Researcher: The target is a mechanosensitive ion channel family protein from unclassified Acaryochloridaceae, possibly just one domain of it.

Target sequence: MPNTIVFTSPVQVLTGRPQPVTDWAIGVDYNTPLPMARETLVRAIQEIEGIYPDPEPKVEVSGCGDSAIDGVVRYWRAPQRVETRRIQTQAAMALKQACDRNHISIPYPIRPV

Starting minibinder: MSLIKRIVRPFFGPEAFKAYKEWLEKNGIDELTIEVEMEDDDGNPVVLTFTIYKENGKWHKEYSVEPA

Modelled complex:
Amino acid sequence: MPNTIVFTSPVQVLTGRPQPVTDWAIGVDYNTPLPMARETLVRAIQEIEGIYPDPEPKVEVSGCGDSAIDGVVRYWRAPQRVETRRIQTQAAMALKQACDRNHISIPYPIRPV
Amino acid sequence: MSLIKRIVRPFFGPEAFKAYKEWLEKNGIDELTIEVEMEDDDGNPVVLTFTIYKENGKWHKEYSVEPA
Repeated sequence: MPNTIVFTSPVQVLTGRPQPVTDWAIGVDYNTPLPMARETLVRAIQEIEGIYPDPEPKVEVSGCGDSAIDGVVRYWRAPQRVETRRIQTQAAMALKQACDRNHISIPYPIRPV
Repeated sequence: MSLIKRIVRPFFGPEAFKAYKEWLEKNGIDELTIEVEMEDDDGNPVVLTFTIYKENGKWHKEYSVEPA
């Protein structure tokens, strides 16, 4: 059981598989325990049909702003354009609803990268 | 603004500390270390390491900033 959780921006393998990836920008208040936020956001994404379980969705810190920890939620998805739009809409709703249910303050709107 | 005021202070603020303690106690976790890769004010890559732990019934917090 690891006692350390690393929040990094991992290097993407550019020679990898042609699995489309989608990134969402989401900021959380500094009062938010990061492991709780990660669990919450990953869980919300994993429930969406068409999102691949492997690679597992990731939550990374992209920066630390004046009022929020800036994060990126990354998931791998089915490549069809119709599925892309459906999944994009469902992801935005799921992330927002999960934050609301778990009392995670998101100081600015969730948006695609 | 210095790295201490911009990043470390919010992570170690009383509300953040309280939230982390409550989450850790709820989950039965006595120690958590968070490493965050970022840039200092000059653009140099650094790793901020933040540790919160319980010892002798009391919660403690520590941090360090090291080159990445």

Modeller: All structures and outcomes here are computed, and none reflects a measured affinity.

Researcher: Do the binder replacements A16K, Y20F and E35I give better affinity than the starting design has?

Modeller: No, predicted affinity is far poorer. Originally, binder A16 hydrogen-bonds through its backbone to target N31, Y20 to the backbone of target L34, and E35 pairs with the target strand at I5 and F7. Phenylalanine lacks Y20's hydroxyl, and lysine may crowd position 16, but the variant has no reliable pose to test either idea. The starting design stays.

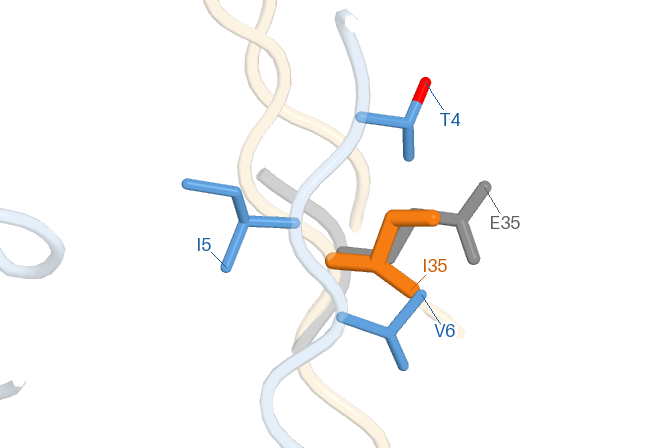
Binder E35I near target T4, I5 and V6, laid onto the earlier pose, with the old side chain gray, the new one orange and target residues blue. Here and below, any dashes link polar atoms that lie close in one sampled model; a bond that most other predictions lack is treated as absent in the text.

Researcher: Is the variant with I29Y and T33V an improvement?

Modeller: Yes, a predicted improvement. Binder I29 has no lasting contact, whereas Y29 rests against target N3 and I5. Position 33 switches its backbone hydrogen bonds from target N3 and I5 to I5 and F7, suggesting that the paired strands shift register. Binder W23 also reaches target I5. Either replacement could be responsible, and both carry forward into the best design so far.

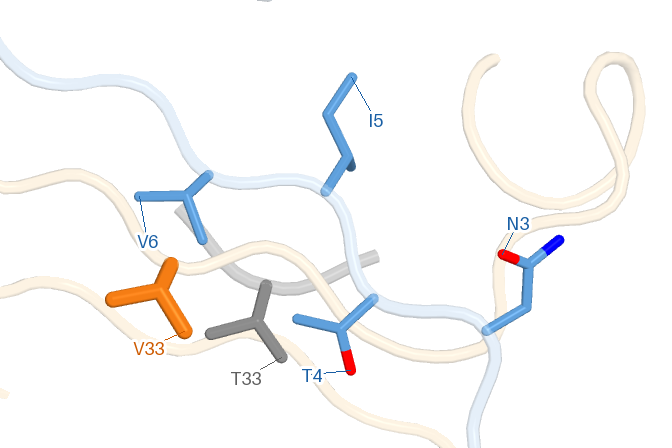
Binder T33V beside target N3, T4, I5 and V6.

Researcher: Estimate whether D30Y with V33A improves, impairs or maintains binding.

Modeller: It likely impairs it. Binder D30 lies against target P2 and hydrogen-bonds to N3, while Y30 only grazes them. Neighboring binder E31 loses its backbone bond to N3 too. A33 keeps the strand pairing, so the loss may come from fraying at the loop, though alanine also favors strands less than valine does. Neither is kept.

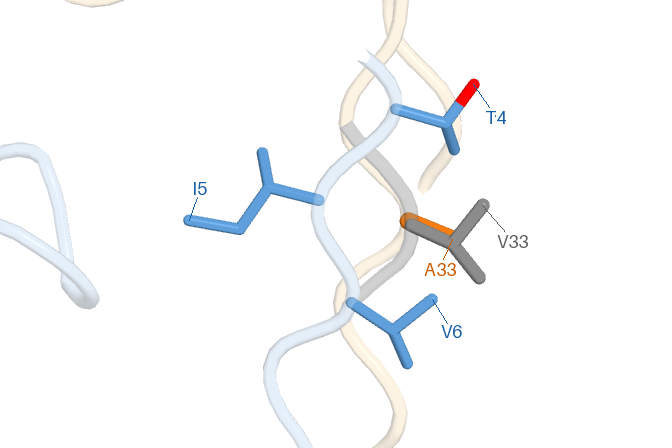
Binder V33A beside target T4, I5 and V6.

Researcher: Would you expect F11V, L32F and V33D to loosen the binder's hold?

Modeller: Yes, the predicted hold loosens greatly. Binder F11 reaches target Y30, L34 and I69, but the smaller valine reaches only Y30. F32 trades leucine's contact with target I5 for L34. D33, a charged residue poorly suited to strands, loses the pairing with target I5 and F7. Both the hydrophobic packing and the sheet appear to suffer, so these are dropped.

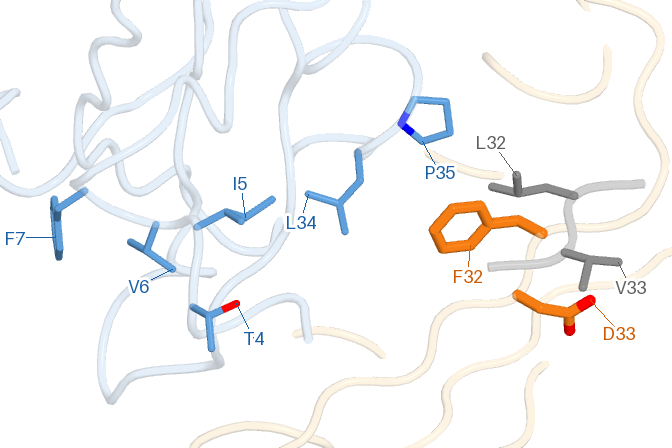
Binder L32F and V33D with target T4, I5, V6, F7, L34 and P35.

Researcher: Can you tell me whether A16S with D30N improves affinity?

Modeller: Predicted affinity is about steady. Binder S16 stays against target N31 and adds a hydrogen bond to the backbone of Y30. N30 preserves aspartate's bonds to target N3 and adds one to M1. These similarly sized residues seem tolerated, but the extra bonds bring no clear gain, and neither is adopted.

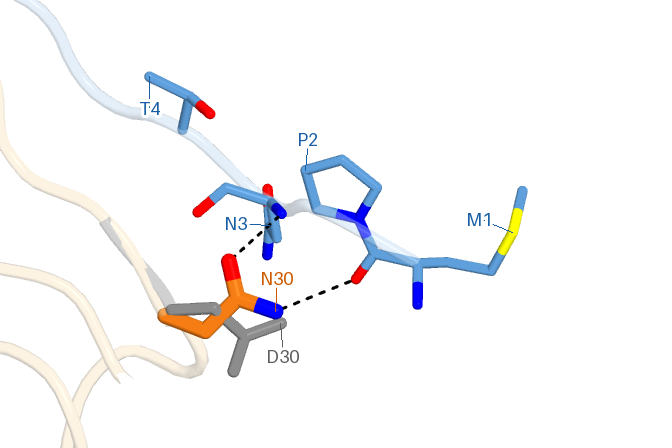
Binder D30N beside target M1, P2, N3 and T4.

Researcher: Do E31G and E37D give better affinity than the best design so far has?

Modeller: No, far poorer in the prediction. Binder E31 pairs with target N3 and I5 and hydrogen-bonds to T4, while E37 holds the strand's other end at target S9, P10 and V11. Flexible glycine and shorter aspartate could weaken both ends, but no dependable pose emerges to show it. Both are discarded.

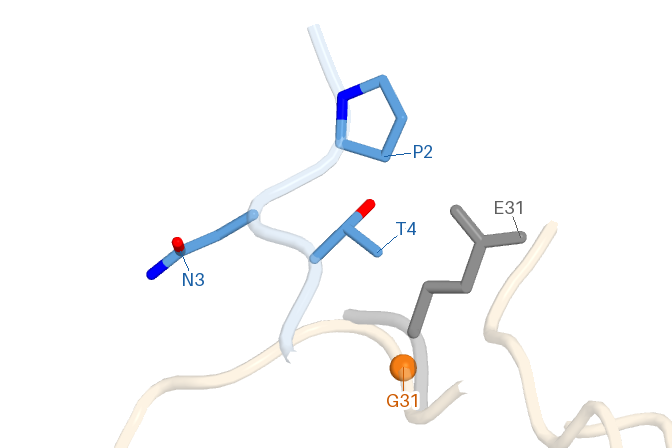
Binder E31G near target P2, N3 and T4, laid onto the earlier pose.

Researcher: Is the I7R and E35D variant an improvement?

Modeller: No, it's a predicted step backward. Binder I7 touches target C64; arginine keeps that contact, bonds to its backbone and forms a salt bridge with D66. D35 retains the strand pairing but loses glutamate's contact with target T8. Binder F11 also leaves target L34, and W23 leaves I5. The salt bridge may not repay the lost packing, and the pair is set aside.

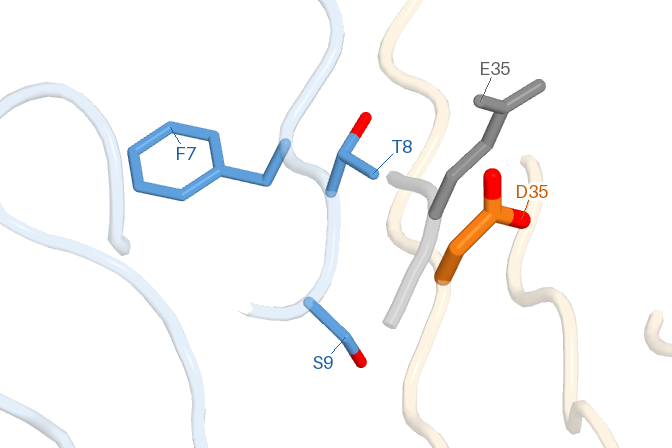
Binder E35D beside target F7, T8 and S9.

Researcher: Do W23I, Y29T and D30I improve, impair or maintain binding?

Modeller: They likely impair it severely. Binder W23 spans target I5, P33, P35 and M36, a nonpolar surface that isoleucine probably cannot cover. Y29 and D30 hold the target's N-terminal stretch around N3. With no credible pose for the variant, the loss can't be assigned to any one replacement, and none is kept.

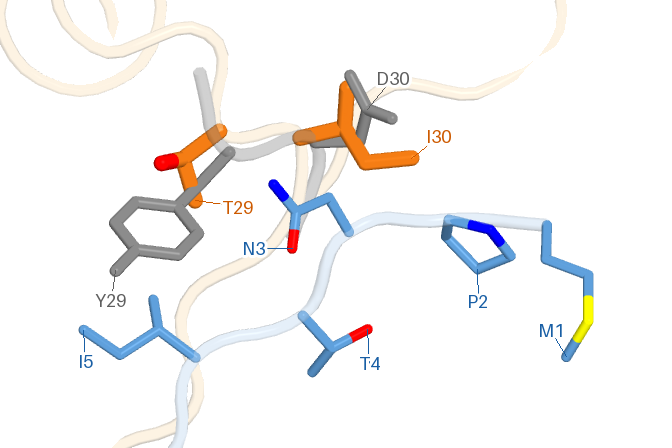
Binder D30I and Y29T near target M1 through I5, laid onto the earlier pose.

Researcher: Would you expect F12M, Y29V and E31R to loosen the hold?

Modeller: No, they are predicted to tighten it. Binder V29 sits against target T4 and I5, where tyrosine meets N3 and I5. R31 keeps the backbone pairing, though it loses glutamate's hydrogen bond to T4. Position 12 has no lasting target contact either way. Elsewhere, binder I7 gains target Y30 and L32 gains F7, while a few other contacts fade. The binder may seat better overall, but no single replacement can be credited. All three enter the best design so far.

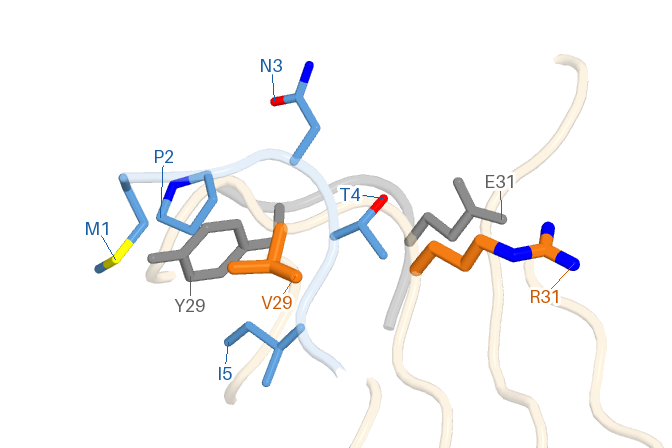
Binder E31R and Y29V beside target M1 through I5.

Researcher: Tell me whether V29Y, I34M and E37P improve affinity.

Modeller: Computed affinity stays about level. Binder Y29 keeps target I5 but loses T4, and M34 covers target F7 and L34 as isoleucine does. P37, which has no backbone NH, loses the hydrogen bond to target S9 but lies against S9 and V11. That end of the strand seems forgiving. The best design so far stands.

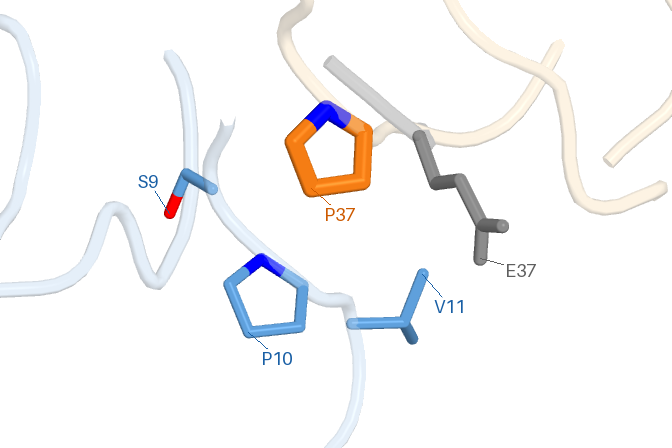
Binder E37P beside target S9, P10 and V11.

Researcher: Do A16Y, V29Y and R31T give better affinity?

Modeller: No, much poorer predicted affinity, with no trustworthy pose. In the best design so far, binder A16 sits close against target N31, V29 touches T4 and I5, and R31 pairs with N3 and I5. Tyrosine at 29 is tolerated in other variants, so suspicion falls on crowding at 16 or the threonine at 31. All are left behind.

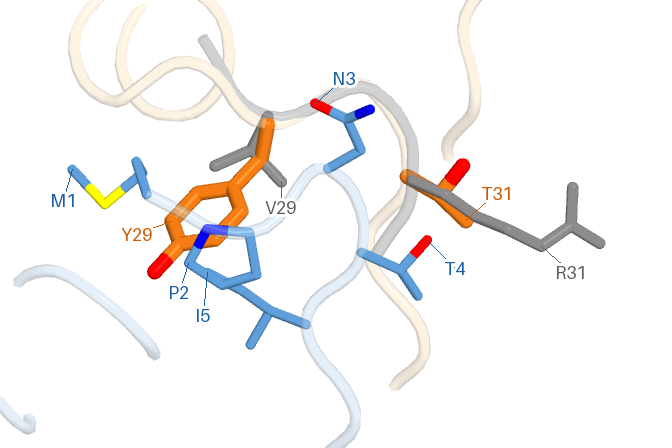
Binder V29Y and R31T near target M1 through I5, laid onto the earlier pose.

Researcher: Is the variant with N27I and L32M an improvement?

Modeller: No, it's a large step backward in the prediction. Binder N27 rests on target M1, which isoleucine hardly reaches. M32 keeps target I5 and P35 but loses leucine's contact with F7. Binder A16 also loses its bond to target N31, and A19 leaves P33. The helix may be displaced, though these modest changes don't fully explain the drop. Neither is retained.

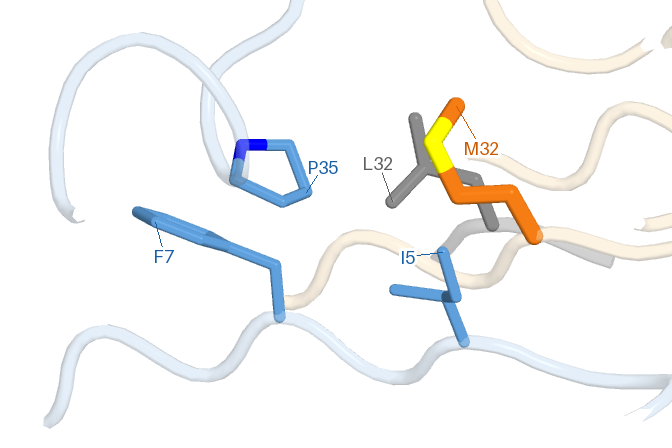
Binder L32M with target I5, F7 and P35.

Researcher: Estimate the effect of A16V, G28D and E35I on binding.

Modeller: They likely impair it badly. Binder I35 keeps glutamate's strand contacts, and D28 gains a backbone bond to target N3, which glycine only brushes. V16 touches target Y30 and N31 but loses alanine's backbone bond to N31, while binder Y20 comes away from target T32. Added bulk at 16 may push the helix off, although losing the loop glycine could also matter. None carries forward.

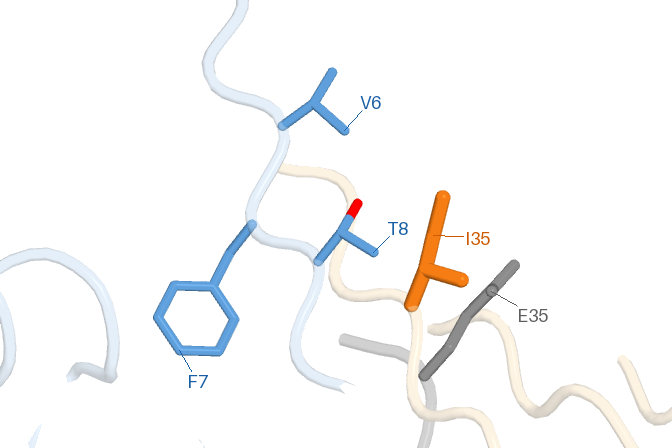
Binder E35I beside target V6, F7 and T8.

Researcher: Would you expect R6L, A19I and V29I to loosen the hold?

Modeller: Yes, it is predicted to loosen sharply. Leucine cannot make binder R6's salt bridge with target D66, and isoleucine may be too large where A19 meets target P33. V29I is a milder change beside target T4 and I5. The variant yields no convincing pose, so these remain guesses, and it is dropped.

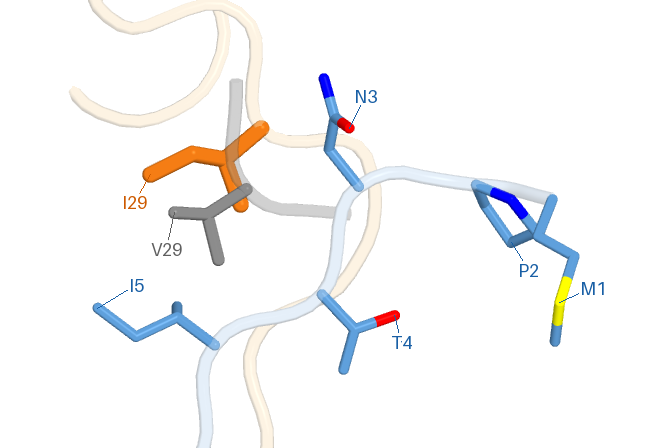
Binder V29I near target M1 through I5, laid onto the earlier pose.

Researcher: Can you say whether Y20N with V33T improves affinity?

Modeller: No, predicted affinity drops steeply. Binder Y20 lies against target T32 and P33 and hydrogen-bonds to the backbones of T32 and L34. The short asparagine scarcely reaches them. T33 keeps valine's strand pairing and its contact with target V6, so the missing tyrosine is the likelier cause. Neither is adopted.

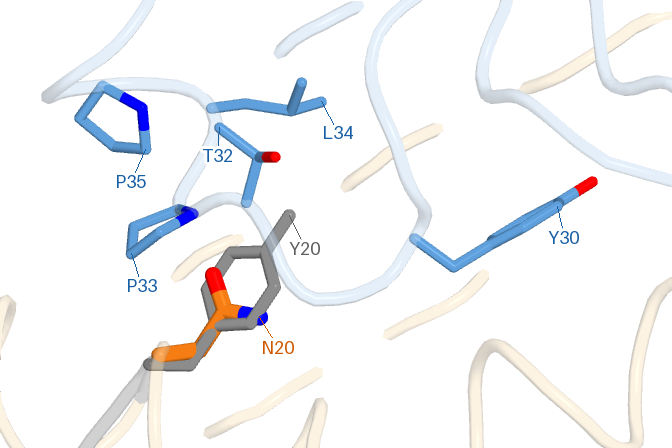
Binder Y20N with target Y30, T32, P33, L34 and P35.

Researcher: Do P10N and I34W give better affinity?

Modeller: No, predicted affinity is poorer. Binder N10 keeps proline's contact with target Y30 and adds a bond to the backbone of D66. W34 extends beyond target F7 and L34 to V61, C64 and I69. However, binder F11 loses target I69, and L32 loses I5 and F7, so the large ring may displace its neighbors. Both are left out.

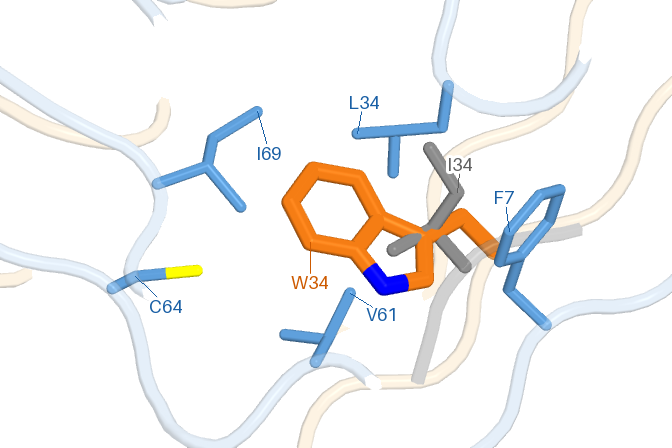
Binder I34W with target F7, L34, V61, C64 and I69.

Researcher: Which design is best overall, and what does this target want?

Modeller: The best carries F12M, I29V, E31R and T33V, and is predicted to bind far better than the start, with a confidently modelled interface.

Final sequence: MSLIKRIVRPFMGPEAFKAYKEWLEKNGVDRLVIEVEMEDDDGNPVVLTFTIYKENGKWHKEYSVEPA

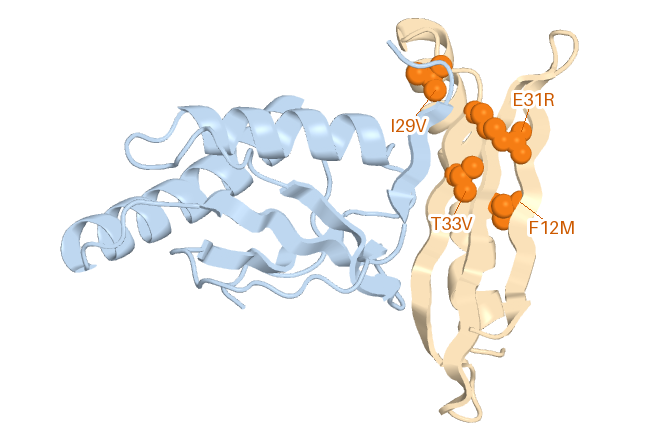
The final complex, with the target pale blue, the binder pale orange and side chains that differ from the start as orange spheres.

The predictions favor a binder strand, positions 31 to 37, paired along target N3 to S9. They favor valine at 33, leucine at 32 and a medium hydrophobic residue at 34, with the latter two covering target F7. The preceding loop suits valine or tyrosine at 29 and aspartate or asparagine at 30.

On the binder's helices, they favor F11 against target Y30 and I69, Y20 bonding to the backbone of target T32 and L34, and W23 across target I5, P33, P35 and M36. Small residues at 16 and 19 fit against target N31 and P33, and R6 complements target D66.

Since replacements come in groups, the cautions are inferences: avoid shrinking those aromatics, adding bulk at 16, 19 or 34, or putting glycine or aspartate into the paired strand. Extra hydrogen bonds alone bring no predicted gain in these variants.